Student: A tryptophan sits among the strands of the binding site on this target, a BrnT family toxin. What suits the surface around it?

The target sequence: MLFEWDDKKNSSNLKKHQISFKQASQVFLDKDAIYIPDENHSENEERWLVLGKIENFTIIVVVFVDRSNKKEEKLRIISARKADKLEEKEYFQRLGKD

The starting minibinder, 85 residues long: MLTIDIYEEDGNLIIYVDNGENDGWIVITPDGDMYAYLTSLSIYRKLKAVLESLGIDAKPSKSLSFREASRRFRRVRRAVRRRRQ

Here is the predicted structure of the unmutated complex.
């Protein structure tokens, strides 16, 4: 799986949220991650949200677009932030109910 | 084994998918909007291919909070599991 992003967006995201997009990409390794559609959309792109865990038990929300084609799986990372308290509770509540 | 439950509720097409490792819920409204709560994108990609083959062109166009989507998902999952028992 390949990842891509705008380098300026990555730098600003790291400054604002203390999360680089390279760190955020770890969320796609979380088998317990949760995916929902994003309300913010482009007419030409389907945006998704993923709620999941990265290293050091940090729960994050990543906005991404699936840019995969027949030759490769590729995801474009748009933004990443720490989950809020309700989102964090939702992530762990799902695990407890499985 | 992949199981798929499809039914209509209040004019919405509701699809629940479970492959033993991951599950998900997709709702398609009469207006063509889609809500979803998924534990894997691979389930979504399979379902989108099936919907496309059926001539249904739905795309993510509205989002719920994770909490609201999860609440609706749990209700759907419970109802489906009761019917299977």

Tutor: All structures and outcomes here are computed rather than measured, so real binding may differ. The binder's fourth strand pairs with target Y35. Its first helix lies by the tryptophan, target W48, and its second covers a hydrophobic patch near target E90. Each round alters the parent, the best design so far.

Student: How does L to M at position 41 of the binder affect affinity?

Tutor: L41, in the first helix, rests on target Y35 and F64. Predicted affinity shows no discernible change, so the parent stays. Methionine also reaches target W48 and D66, apparently without benefit.

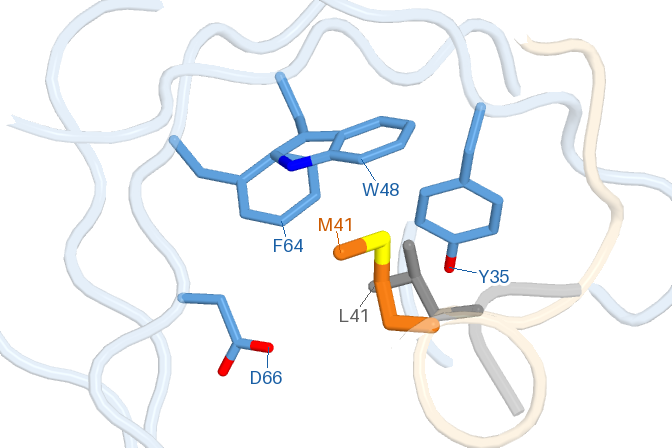
L to M at position 41 beside target Y35, W48, F64 and D66, with the old side chain gray, the new orange and target residues blue. The close-ups each come from a single predicted structure, whose polar contacts are dashed; the text follows the consensus of the predictions, so the two can differ.

Student: Is S to G at position 70 a gain, a loss or neutral?

Tutor: S70, in the second helix, sits against target E90 and hydrogen-bonds to it. A predicted gain, making this the parent. Glycine only grazes the glutamate, while binder Y37 now packs against it. Removing the side chain may make room for that contact.

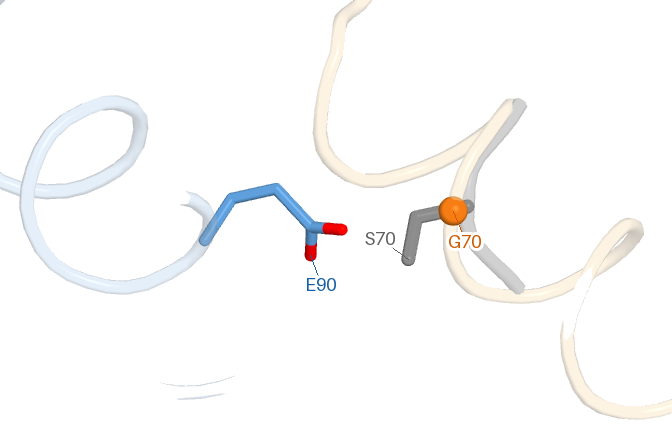
S to G at position 70, beside target E90.

Student: Suppose I introduce L to V at position 38. What happens?

Tutor: L38 forms a backbone hydrogen bond with target Y35 and touches W48. Modelled binding stays put, as does the parent. Valine shifts its packing to target Y35 and keeps the backbone bond, which probably matters more.

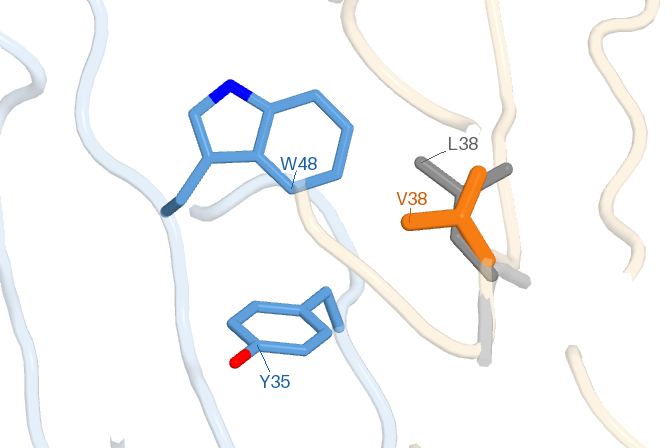
L to V at position 38, with target Y35 and W48.

Student: Evaluate R to E at position 67.

Tutor: R67, in the second helix, leans on target L86. No discernible effect on affinity is expected, so arginine stays. Glutamate just brushes target E90, suggesting a peripheral position.

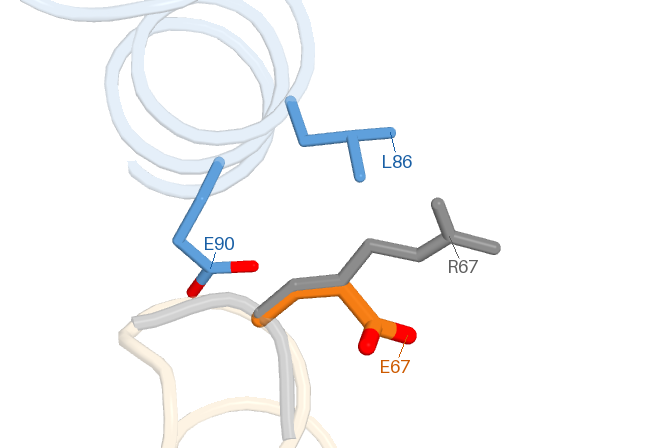
R to E at position 67, with target L86 and E90.

Student: How would you label S to D at position 61?

Tutor: This loop serine scarcely reaches target E39. Neutral in the prediction, and not kept. Aspartate skims target P37, D38, E39 and H41, probably too lightly to matter.

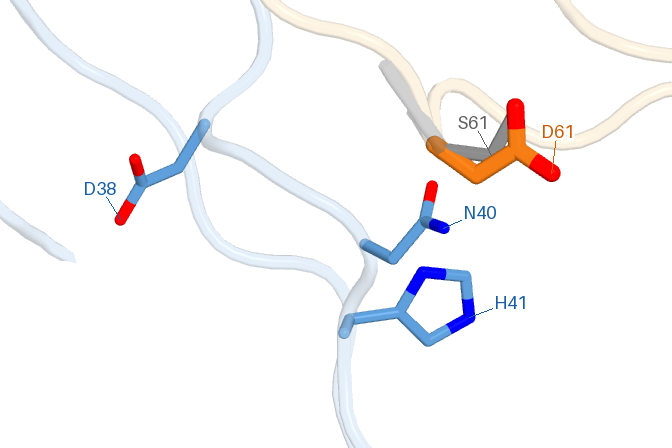
S to D at position 61, near target D38, N40 and H41.

Student: What happens with P to I at position 60?

Tutor: P60, in the same loop, lies against target P37 and E46. Predicted binding holds steady, and proline stays. Isoleucine touches target P37 and E39, seemingly an even trade.

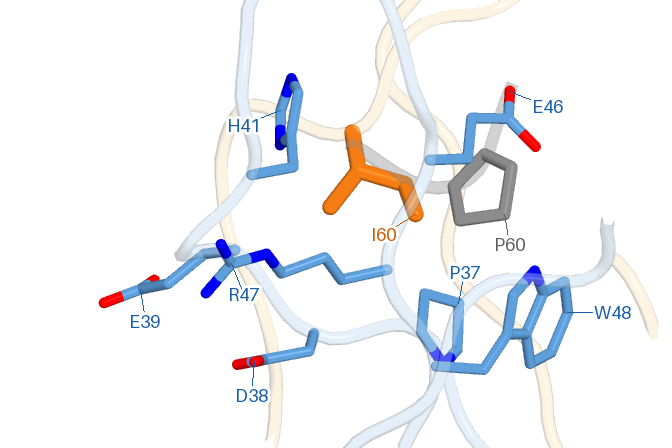
P to I at position 60, near target P37, E39, E46 and W48.

Student: What does V to M at position 27 do to affinity?

Tutor: V27, in the third strand, has no lasting contact with the target. Predicted affinity increases, and this becomes the parent. Methionine has none either, so the contacts don't explain the gain.

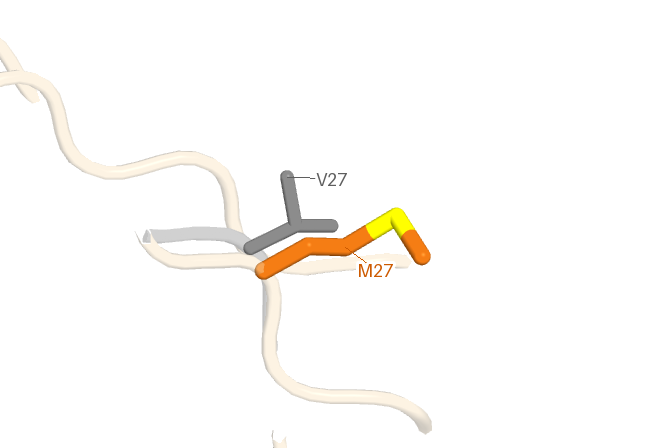
V to M at position 27 of the binder.

Student: Gain, loss or neutral for L to V at position 38 with F to W at position 66?

Tutor: L38 pairs with target Y35 and touches W48. F66, in the second helix, nestles among target I34, I36, L49, V50, L51, V61, E87 and E90. A computed loss, so the parent stands. Valine behaves as before, while tryptophan hydrogen-bonds to target E87 but loses V61. Since valine alone is neutral on the earlier parent, the larger ring probably fits this patch poorly.

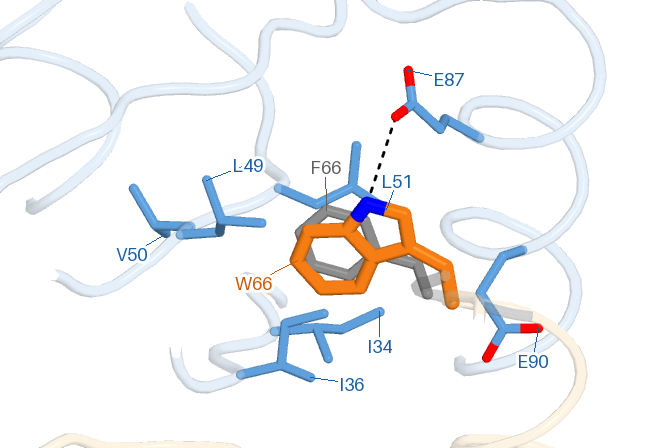
F to W at position 66, among target I34, I36, L49, L51 and E87.

Student: And if I introduce P to M at position 60?

Tutor: Here P60 touches target P37, E46 and W48. Binding is expected to stay put, so proline remains. Methionine meets the same residues, and binder K62 picks up target E39. The position seems tolerant.

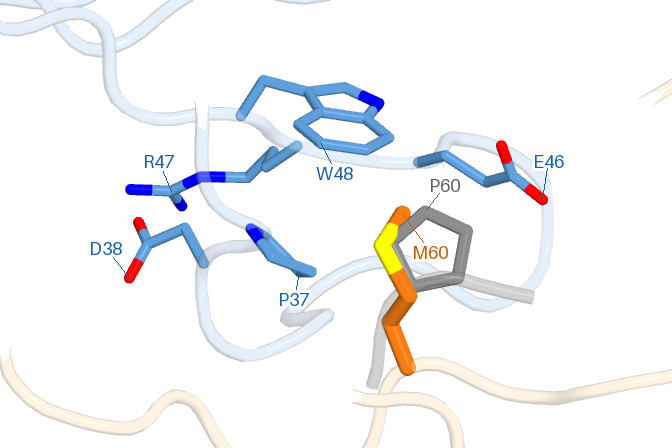
P to M at position 60, near target P37, E46 and W48.

Student: Evaluate R to D at position 45.

Tutor: R45, in the first helix, forms salt bridges with target D66 and E73 and a hydrogen bond with S68. Predicted affinity decreases sharply, and the mutation is dropped. Aspartate finds no stable partner, and binder A36 loses target W48. The acidic patch likely repels another negative charge.

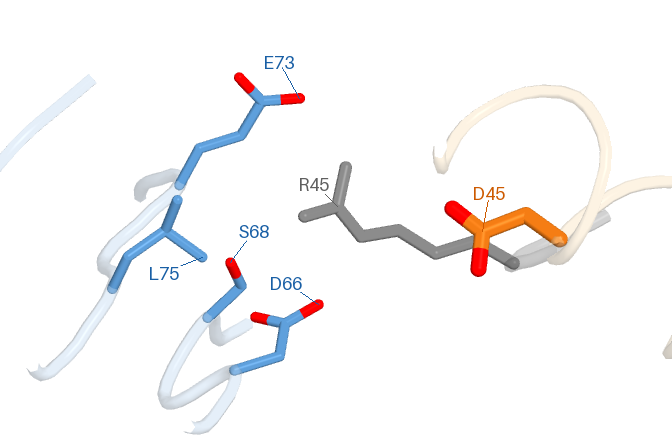
R to D at position 45, facing target D66, S68 and E73.

Student: Which label fits K to R at position 59?

Tutor: Loop residue K59 rests on target E46. Neutral, as modelled, and not carried forward. Arginine loses that contact while binder R77 gains a salt bridge to target D98, perhaps compensating.

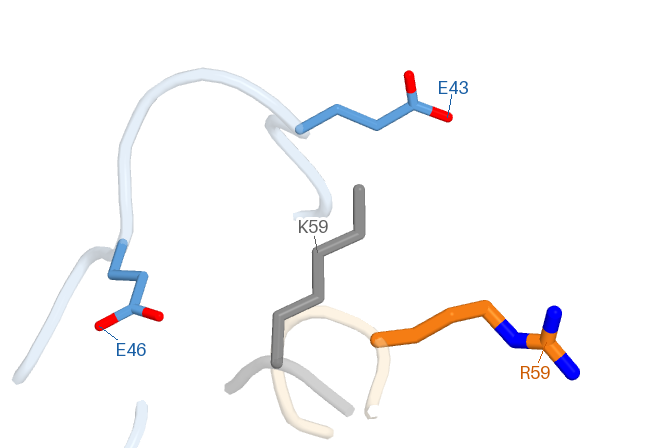
K to R at position 59, near target E43 and E46.

Student: What if R to E at position 67 goes into the current parent?

Tutor: R67 touches target L86 and sits near the like-charged target K89. Predicted binding stays put, and the parent is unchanged. Glutamate still touches that leucine, so charge here appears unimportant.

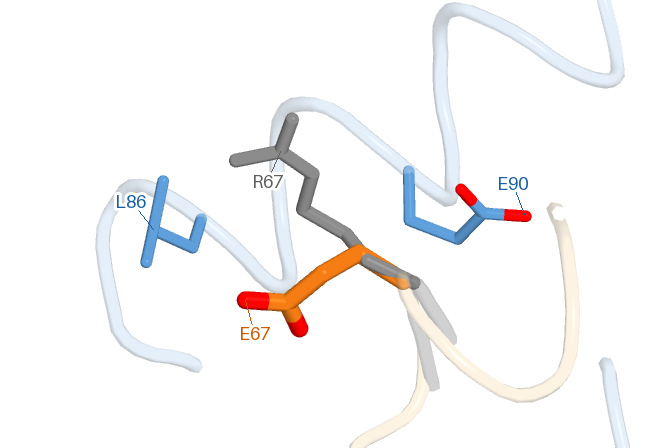
R to E at position 67, beside target L86 and E90.

Student: How does S to M at position 65 affect affinity?

Tutor: This loop serine grazes target I36. There is no discernible computed effect, so serine stays. Methionine makes no persistent contact, and binder F66 loses target V50, apparently at little cost.

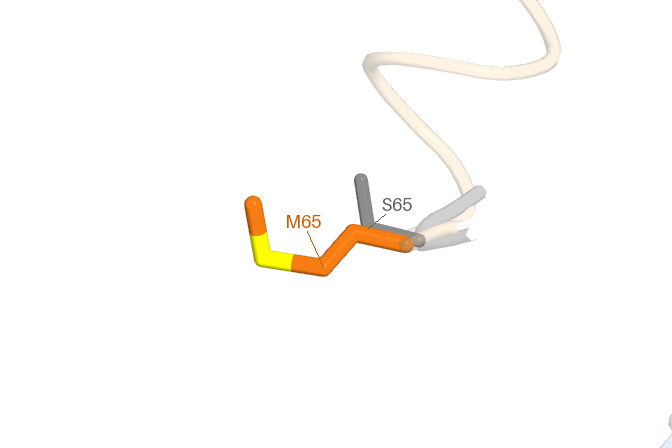
S to M at position 65 of the binder.

Student: Label F to M at position 66.

Tutor: F66 fills the hydrophobic patch around target I34, I36, L49, L51 and V61. A predicted loss, so phenylalanine stays. Methionine retains only target I36, L51 and E90, and binder S63 loses its hold on target P37 and D38. A slim, flexible chain probably cannot cover what the ring does.

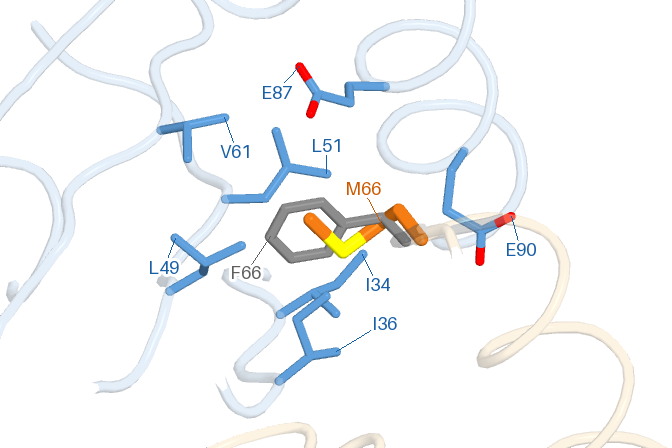
F to M at position 66, among target I34, I36, L49, L51 and V61.

Student: Suppose I combine A to P at position 36 with L to A at position 38?

Tutor: Both lie in the pairing strand, A36 against target P37 and W48, and L38 against target Y35 and W48. Modelled binding decreases greatly, and the pair is discarded. The backbone bond survives, but neither position touches target W48. Binder Y37 and T39 lose target E90 and R94, respectively, though binder N22 gains a hydrogen bond to the backbone of target K31. Proline may distort the strand, but this round doesn't separate the mutations.

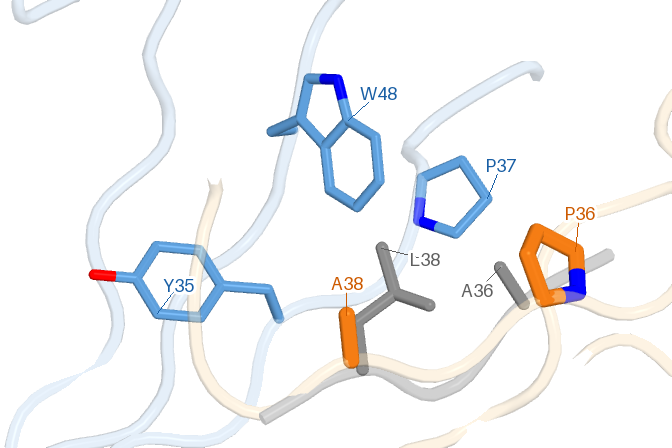
A to P at position 36 and L to A at position 38, with target Y35, P37 and W48.

Student: Evaluate L to V at position 38 with E to K at position 52.

Tutor: L38 meets target Y35 and W48, while E52, in the first helix, has no regular target partner. Expected affinity is essentially unchanged, so neither is kept. Valine again pairs with and packs against target Y35, and lysine is presumably too remote to matter.

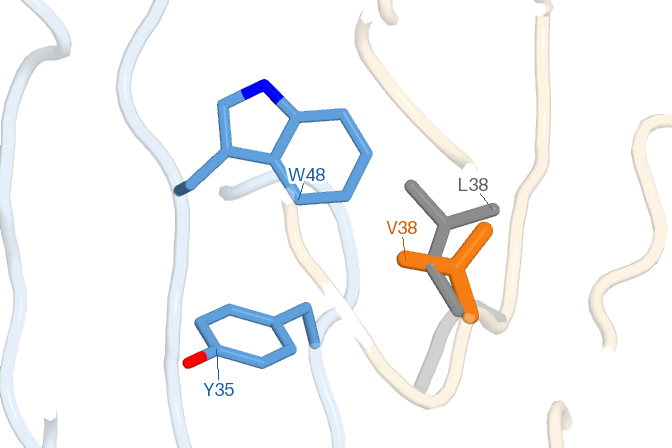
L to V at position 38, beside target Y35 and W48.

Student: Gain, loss or neutral for L to A at position 38 with R to H at position 45?

Tutor: L38 has those same contacts, and R45 engages target D66, S68 and E73. A predicted gain, and both enter the parent. Alanine keeps only the backbone bond, and histidine hydrogen-bonds to target E73. Binder Y44 gains target Y35 and F64, and binder M34 gains target P37. In exchange, binder L41 leaves target F64, and binder Y44 and S63 lose hydrogen bonds to target E46 and P37. Smaller side chains may let the helix repack, though neither mutation alone can be credited.

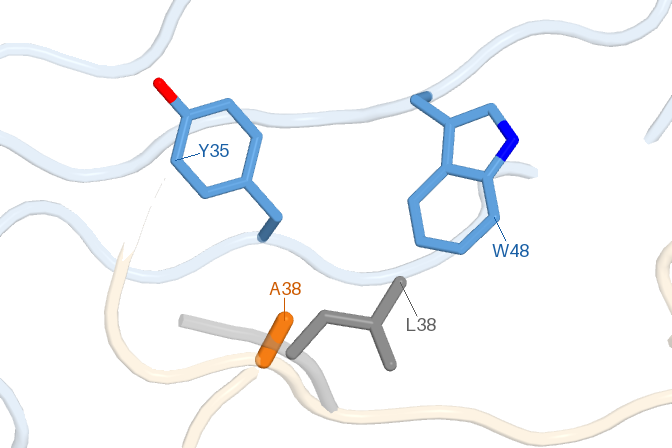
L to A at position 38, with target Y35 and W48.

Student: What happens with H to R at position 45 plus G to M at position 70?

Tutor: H45 hydrogen-bonds to target E73, and G70 hardly meets target E90. Predicted binding decreases steeply, so the parent stands. Arginine regains its salt bridges, and methionine presses on target E90, while binder Y37 loses target I36 and E90. Methionine crowding out the tyrosine would fit the earlier glycine result, but the mutations aren't isolated.

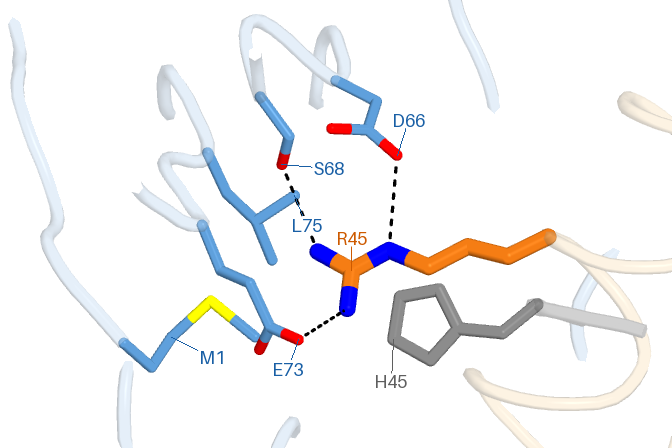
H to R at position 45, facing target D66, S68 and E73.

Student: Which design is best overall?

Tutor: The one carrying S to G at position 70, V to M at position 27, L to A at position 38 and R to H at position 45. It is predicted to be far better than the start, with a confidently modelled interface.

Its sequence: MLTIDIYEEDGNLIIYVDNGENDGWIMITPDGDMYAYATSLSIYHKLKAVLESLGIDAKPSKSLSFREAGRRFRRVRRAVRRRRQ

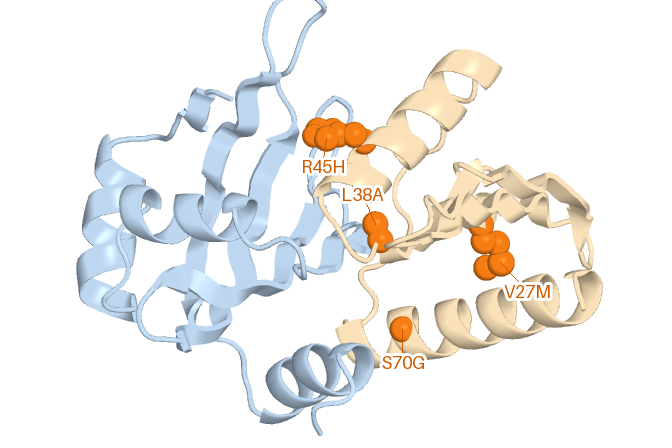
The final complex, with the target pale blue, the binder pale orange and side chains that differ from the start as orange spheres.

Student: So what does this target want from a binder?

Tutor: The predictions favor a strand whose backbone pairs with target Y35 at binder position 38, where alanine suffices alongside H45. Binder A36 and Y44 cover target W48, and binder Y37 reaches target E90, apparently helped by glycine at 70. For the hydrophobic patch, they favor phenylalanine at binder position 66 over methionine and probably tryptophan.

They also favor a hydrogen-bond donor at binder position 45, facing target E73, and methionine at 27, for unexplained reasons. Binder K48 and R74 supply salt bridges to target E46 and E90, and the loop positions tried offer little. The predictions argue against an acid at 45 and, less certainly, proline at 36 or bulk at 70.